User: What surface does this minibinder cover on its target, the toxin RelE from Bacteroidales?

Target: MGRFKEDTACCPTLGMSLLLSAKSNTVKIRGAEILNDCCERHADVRTALIKWIQFVSRASWKNHSELKRDFPSADYVGGDRYVFNIRGNRYRLICVAVFFAGRLDIRFIGTHAEYDKINAQTI

Starting binder: DELLEELRDLEALYRFIANYFEEKIENGGDGDDDDDDDDDEDLEEMYAFYLELAEEYRELAARVAAQ

Folding the sequences together gives this model.
Amino acid sequence: MGRFKEDTACCPTLGMSLLLSAKSNTVKIRGAEILNDCCERHADVRTALIKWIQFVSRASWKNHSELKRDFPSADYVGGDRYVFNIRGNRYRLICVAVFFAGRLDIRFIGTHAEYDKINAQTI
Amino acid sequence: DELLEELRDLEALYRFIANYFEEKIENGGDGDDDDDDDDDEDLEEMYAFYLELAEEYRELAARVAAQ
Repeated sequence: MGRFKEDTACCPTLGMSLLLSAKSNTVKIRGAEILNDCCERHADVRTALIKWIQFVSRASWKNHSELKRDFPSADYVGGDRYVFNIRGNRYRLICVAVFFAGRLDIRFIGTHAEYDKINAQTI
Repeated sequence: DELLEELRDLEALYRFIANYFEEKIENGGDGDDDDDDDDDEDLEEMYAFYLELAEEYRELAARVAAQ
């Protein structure tokens, strides 16, 4: 839950010396445009999103159980899709998890009311 | 091309993060007491780190696209 803050390993053993072909077992996030669009509409979500991104980018999830260990409140809704709560329960973030590739594909972020209007299993 | 798209997505992600820290620096960091003691120096280091990372992915994507 708050594990991210105990260590300053925000650094860049992966990033700065990222060899042009170096392998990484950490999660790669796709779809930054969707996150940026939400932050432009809702400035209050940005800090929580940044902290979520920083934590997830350093995680190494091989399966559902490891993801749920880090995010117990994330809901699996089928189709390899997970719903995260951002900024408490104000925002819902939907990702498709591709565990064998170490990737999360962002599909949606919005307020709770916006989430009620979409189909999390198909968006 | 999946590799090229992935590299461009990574560039965009890290630039999004860098822009957040740039705005915090320009706005003086909200200035509240909940910040950790190393906020100002961490903000500039975070900005520089993520900006350089985004630039590295941009260059890598350009090299892949030119191949």

Advisor: It covers a mostly helical face and an adjoining strand. The binder's first helix runs from the target's Arg30, across a hydrophobic patch including Ile29, Ala32, Leu35, Ile50 and Ile53, to Arg46 and Thr47. Its third helix lies near the target's Gly15, Met16 and Leu18. All structures and binding effects here are model predictions, not experimental findings.

User: With the starting binder as the reference, what does Gly31→Met do?

Advisor: It is predicted to be neutral. Neither residue makes steady contact from this binder loop. The pose shifts, bringing the binder's Phe21 against Ile50 and its Tyr50 against Gln54, but the reference stays.

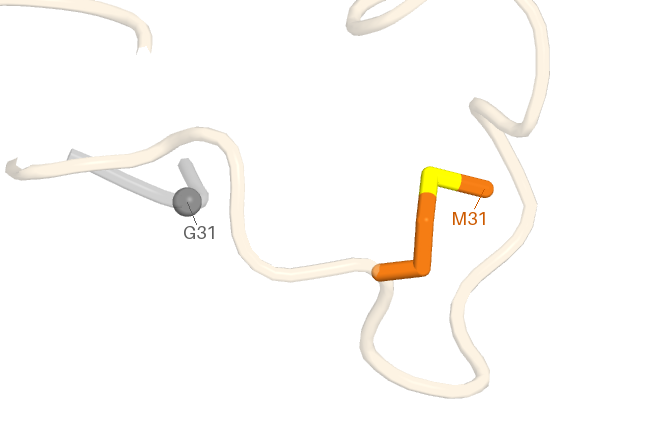
Gly31→Met, with the old binder laid onto the new pose; close-ups show old side chains gray, new ones orange and target residues blue, though none is near enough here. Only one of the repeated predictions is pictured each time, with dashes for its possible hydrogen bonds; the text counts only contacts that most of the models share.

User: What about Tyr57→Arg in the third helix?

Advisor: Predicted binding is weaker. The tyrosine only grazes the target's Leu18, and the variant has no reliable pose to inspect. A charge may be unwelcome beside that nonpolar side chain.

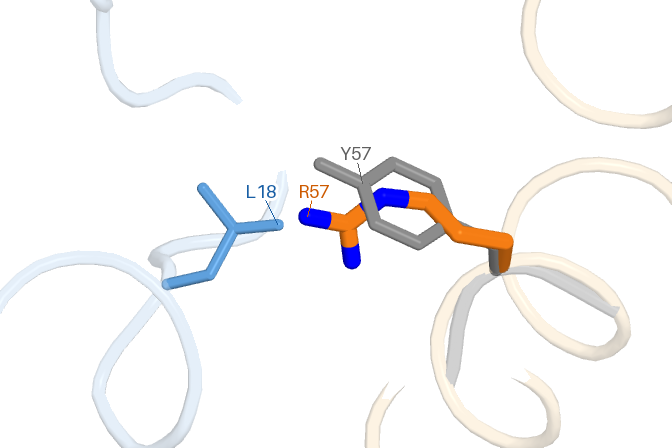
Tyr57→Arg near the target's Leu18, with the variant laid onto the earlier pose.

User: And Leu13→Phe in the first helix?

Advisor: This variant is predicted to bind worse. The leucine nestles against the target's Ile29, Ala32 and Ile53, whereas with phenylalanine the binder cannot be placed confidently. A rigid ring is probably too bulky for that space.

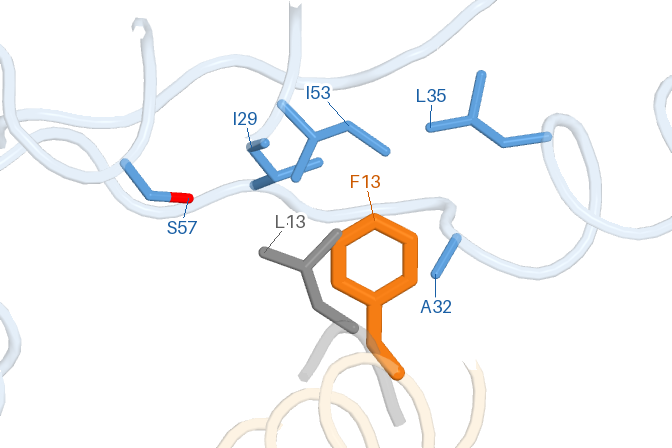
Leu13→Phe among the target's Ile29, Ala32, Leu35 and Ile53.

User: How does Glu6→Tyr + Leu13→Phe + Tyr20→Lys + Met46→Trp fare?

Advisor: The combination is predicted to be deleterious, and its pose is uncertain. The binder's Glu6 and Met46 make only glancing contacts, but Tyr20 rests against the target's Arg46, Thr47 and Ile50 and hydrogen-bonds to Thr47. Replacing it could be costly, yet Leu13→Phe is unfavorable alone, so the other substitutions cannot be judged.

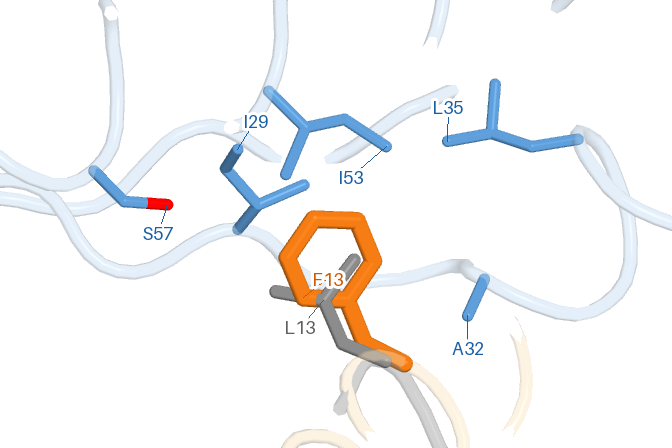
Leu13→Phe near the target's Ile29, Ala32 and Ile53, with this variant laid onto the earlier pose.

User: What happens with Leu10→Ala + Phe16→Tyr + Phe49→Leu + Glu56→Gln?

Advisor: Predicted binding weakens, with no dependable pose. In the reference, Leu10 brushes the target's Ile29, Phe49 lies on Gly15 and Met16, and Glu56 has no steady partner. Phe16 sits among the target's Leu35, Asn36, Cys39, Ile50 and Ile53, where an added hydroxyl might fit poorly, but no single cause is isolated.

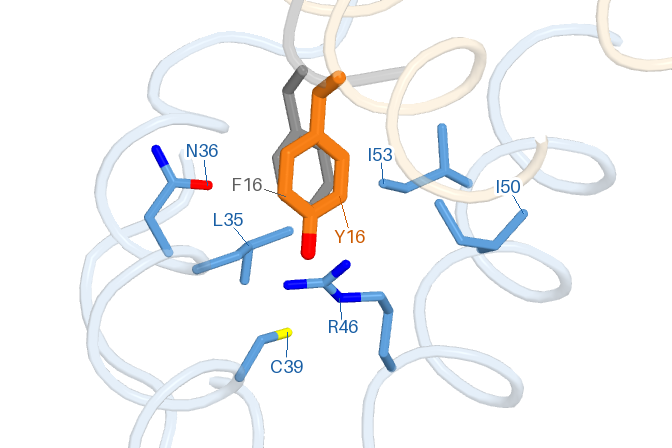
Phe16→Tyr among the target's Leu35, Asn36, Cys39, Ile50 and Ile53.

User: And Arg8→Lys + Glu41→Asp + Glu55→Ala + Gln67→Ser?

Advisor: Together they are predicted to be neutral. None of these binder positions steadily touches the target, before or after. The binder's Phe21 picks up contact with Ile50, without a clear benefit.

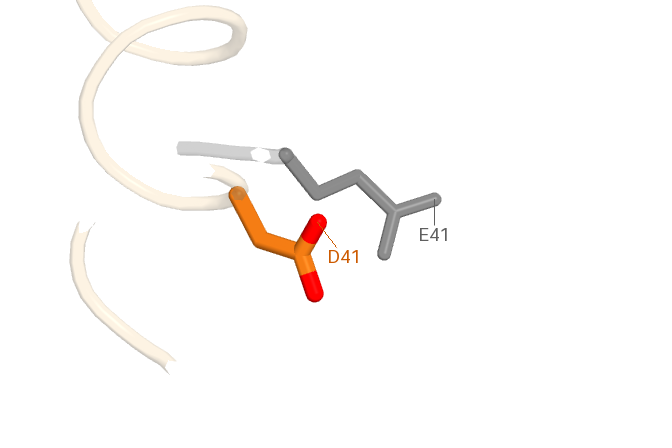
Glu41→Asp, with no target residue close enough to draw.

User: What does Phe49→Leu do alone?

Advisor: Predicted binding is about the same. The pose shifts, and leucine does not keep the ring's contacts with the target's Gly15 and Met16, so those appear dispensable.

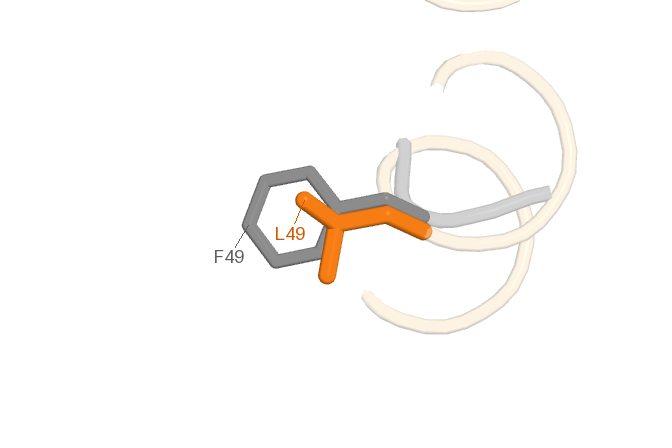
Phe49→Leu, with the old binder laid onto the new pose and no target residue in range.

User: How about Met46→Tyr?

Advisor: The variant is predicted to bind about as well as the reference. Although the pose moves, both side chains merely skim the target's Gln54 from the third helix, so the ring adds little.

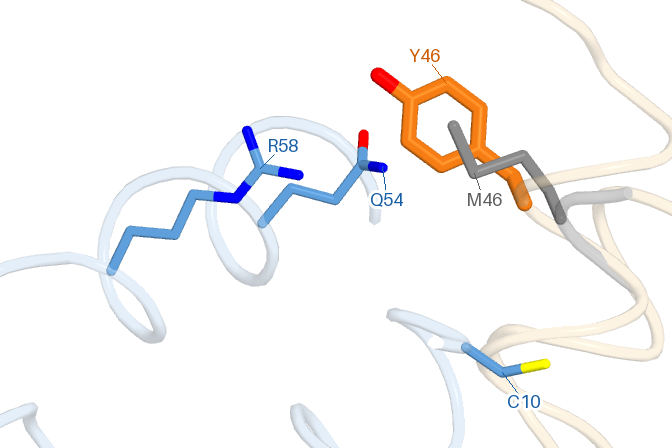
Met46→Tyr near the target's Cys10, Gln54 and Arg58.

User: What is the effect of Phe16→His?

Advisor: It is predicted to be neutral. The smaller, more polar ring gives up phenylalanine's extensive packing and only brushes the target's Arg46 and Ile50. In the shifted pose, the binder's Tyr20 stops packing against Arg46, its Glu6 hydrogen-bonds to the backbone of the target's Gly31, and its Asp9 meets the like-charged Glu33. The new bond may offset some losses, but the contacts do not fully explain the tie.

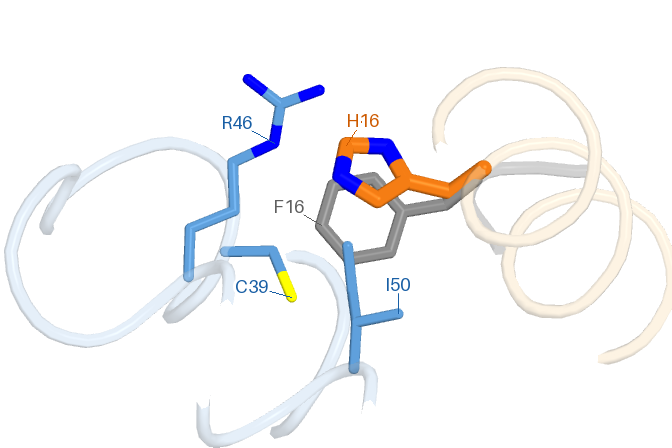
Phe16→His near the target's Cys39, Arg46 and Ile50, with the old binder laid onto the new pose.

User: And Arg63→Leu?

Advisor: Predicted binding is essentially unchanged. Near the end of the binder's third helix, neither side chain engages the target.

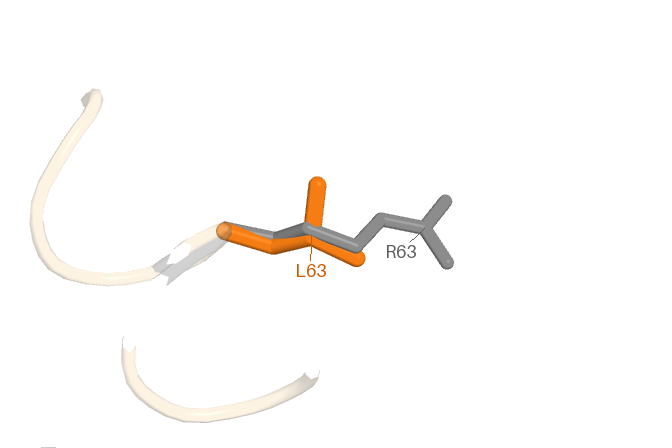
Arg63→Leu, with the old binder laid onto the new pose and no target residue nearby.

User: What comes of Phe21→Ile?

Advisor: The variant is predicted to bind worse and lacks a trustworthy pose. The binder's Phe21 has only marginal contact with the target's Gln54, too little to explain this. Its ring may help support the binder's own helices.

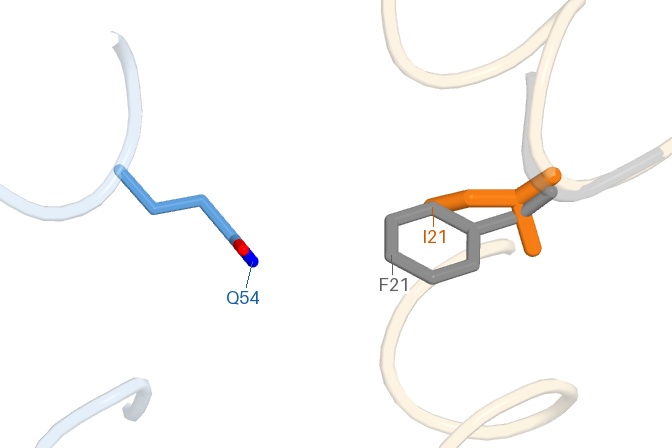
Phe21→Ile near the target's Gln54, with the variant laid onto the earlier pose.

User: What about Glu6→Trp?

Advisor: Predicted binding is much stronger, and this variant becomes the reference. Glutamate hardly reaches the target's Lys28 and Arg30, while tryptophan packs against both and against Arg103. A broad aromatic ring can lie along such long side chains and attract their positive charges, which plausibly explains the gain. The pose shifts, and the binder's Phe16 loses contact with Leu35.

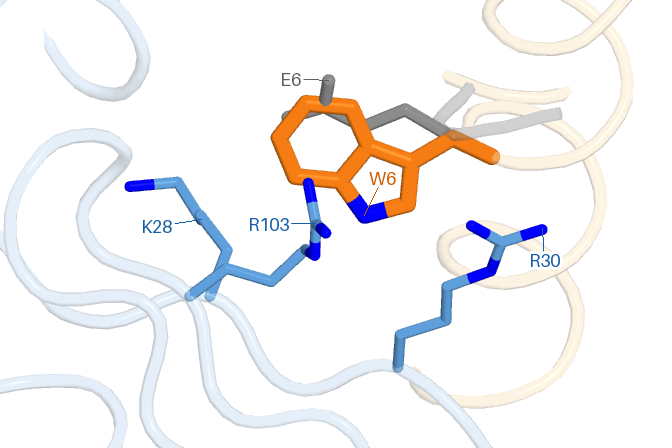
Glu6→Trp beside the target's Lys28, Arg30 and Arg103.

User: With Trp6 in place, what does Tyr57→Glu do?

Advisor: It is predicted to be strongly deleterious. In this reference the tyrosine sits against the target's Leu18, and glutamate loses that contact; a new one between the binder's Phe49 and Leu14 does not compensate. Since both charges fare poorly here, the tyrosine's bulky, uncharged ring is probably what matters.

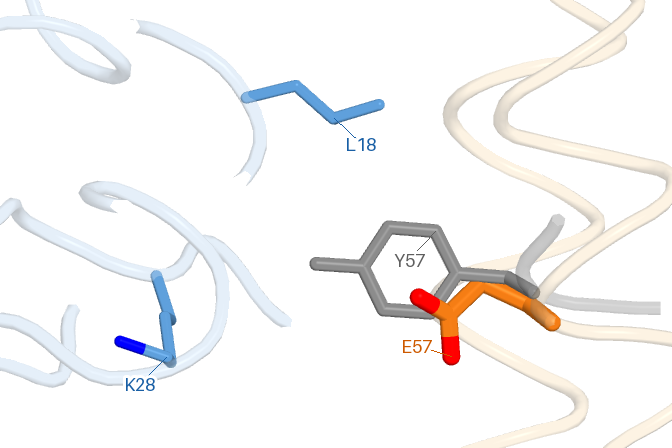
Tyr57→Glu near the target's Leu18 and Lys28.

User: And Leu13→Ala?

Advisor: This variant is predicted to bind far worse, with no well-defined pose. A methyl group probably cannot fill the space between the target's Ile29, Ala32 and Ile53. Taken with the phenylalanine result, this suggests a preference for leucine's intermediate size.

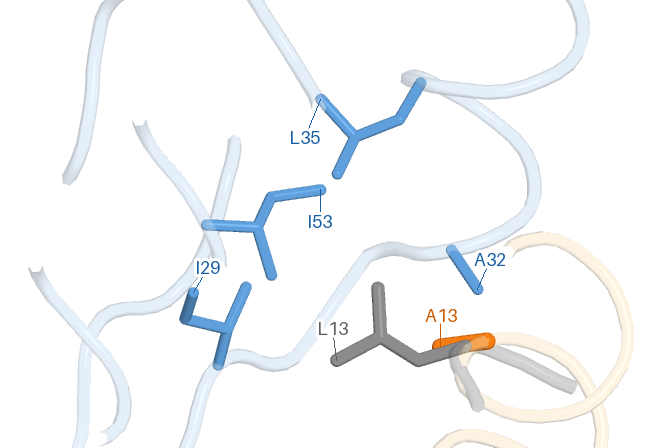
Leu13→Ala near the target's Ile29, Ala32 and Ile53, with the variant laid onto the earlier pose.

User: How does Leu10→Gln fare?

Advisor: It is predicted to be beneficial, and joins Trp6 in the reference. Leucine only grazes the target's Lys28 and Ile29, but glutamine hydrogen-bonds to the Ile29 backbone. An amide suits an exposed strand edge, which likely accounts for the gain. That gain comes despite a shifted pose in which the binder's Leu13 leaves Ala32 and Ile53, and its Tyr50 loses a hydrogen bond to Gln54.

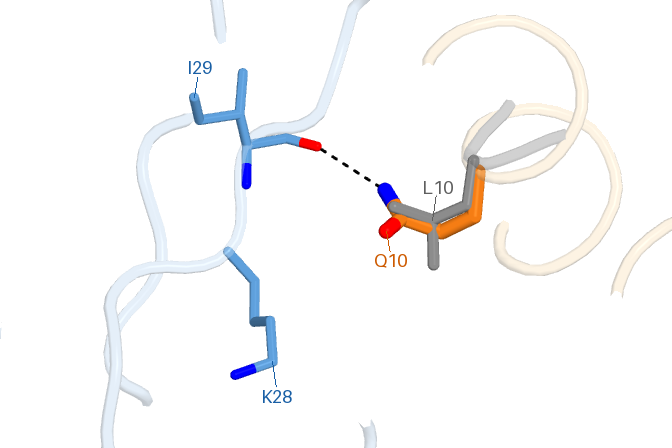
Leu10→Gln beside the target's Lys28 and Ile29.

User: What about Glu44→Gln + Ala48→His + Phe49→Tyr + Glu52→Lys?

Advisor: Predicted binding stays about level, so the reference stands. None of these third-helix positions has a steady contact beforehand. Tyr49 now reaches the target's Ser17 and Lys52 reaches Leu14, while Gln44 and His48 stay clear. Extra contact at this margin seems to earn little.

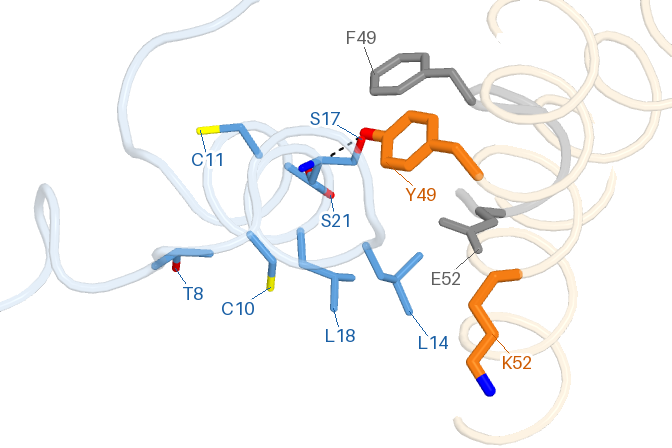
Glu52→Lys + Phe49→Tyr near the target's Leu14, Ser17 and Leu18.

User: And Glu52→Thr alone?

Advisor: That is predicted to be neutral. Glutamate has no steady partner and threonine just brushes the target's Ser17, so little is lost or gained.

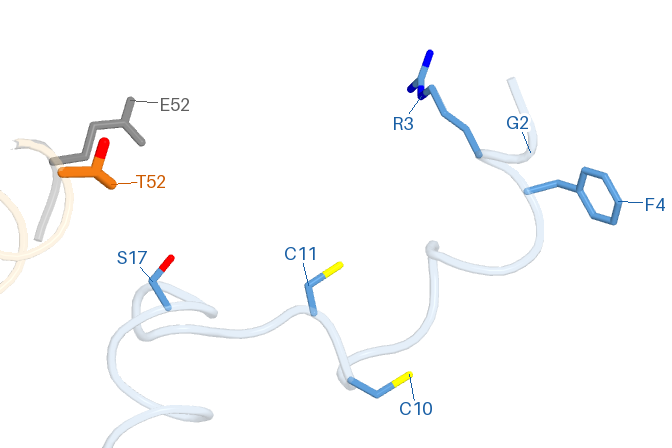
Glu52→Thr near the target's Cys10, Cys11 and Ser17.

User: What does Glu5→Asp do?

Advisor: The variant is predicted to bind about equally well. The shorter acid trades a salt bridge with the target's Arg30 for a faint contact, and the binder's Phe21 comes off Ile50. The bridge appears to contribute little, perhaps because it is exposed to water.

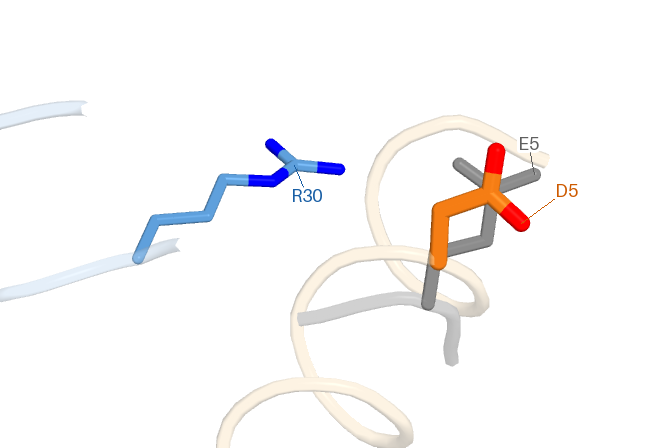
Glu5→Asp beside the target's Arg30.

User: How does Asp9→Ala + Ile17→Val + Asp33→Gly + Phe49→Glu fare?

Advisor: It is predicted to bind better and becomes the reference. Ala9 still rests on the target's Arg30 but lacks aspartate's hydrogen bonds to the backbone of Gly31 and Ala32. Val17 touches Ile50 and Ile53, where isoleucine in the previous reference reaches only Ile50. Binder positions 33 and 49 make no steady contact either way.

As the pose shifts, the binder's Trp6 gains Ile29, Gln10 gains Lys28, and Leu13 regains Ile53. Smaller side chains may let the helix settle closer, but no one substitution can take the credit.

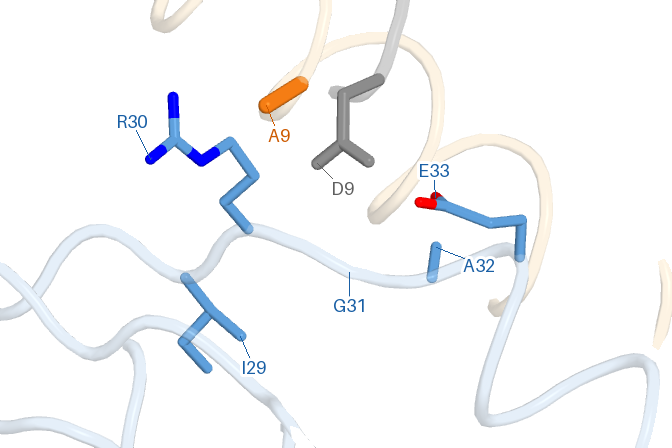
Asp9→Ala near the target's Arg30, Gly31, Ala32 and Glu33.

User: Which design is best overall?

Advisor: The one carrying Glu6→Trp + Asp9→Ala + Leu10→Gln + Ile17→Val + Asp33→Gly + Phe49→Glu. It is predicted to bind far better than the starting binder, with a confidently modelled interface.

Final binder: DELLEWLRAQEALYRFVANYFEEKIENGGDGDGDDDDDDDEDLEEMYAEYLELAEEYRELAARVAAQ

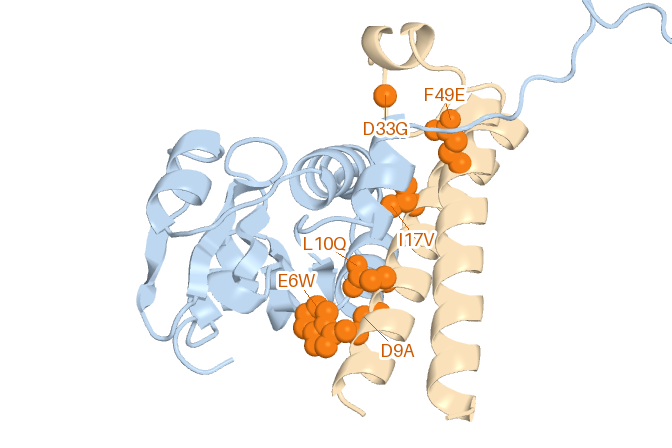
The final complex, with the target pale blue, the binder pale orange and side chains that differ from the start as orange spheres.

User: So what does this target want from a binder?

Advisor: The predictions favor an interface carried by the first helix. They prefer tryptophan at binder position 6, against the target's Lys28, Arg30 and Arg103, glutamine at 10 to bond with the Ile29 backbone, and leucine at 13, between Ile29, Ala32 and Ile53. The binder's Phe16, Val17 and Tyr20 cover the patch around Ile50, although histidine is tolerated at 16 and the other two are not tested alone. Small Ala9 is favored only as part of a group.

Around this core, the binder's Glu2, Glu5 and Glu23 pair with the target's Arg103, Arg30 and Arg46 respectively, though the Glu5 bridge seems expendable. The loop positions tried, and binder positions 46, 49, 52 and 63, tolerate change with little reward. The predictions favor keeping the aromatic rings at 21 and 57, and avoiding isoleucine at 21, either charge at 57, and a side chain much larger or smaller than leucine at 13.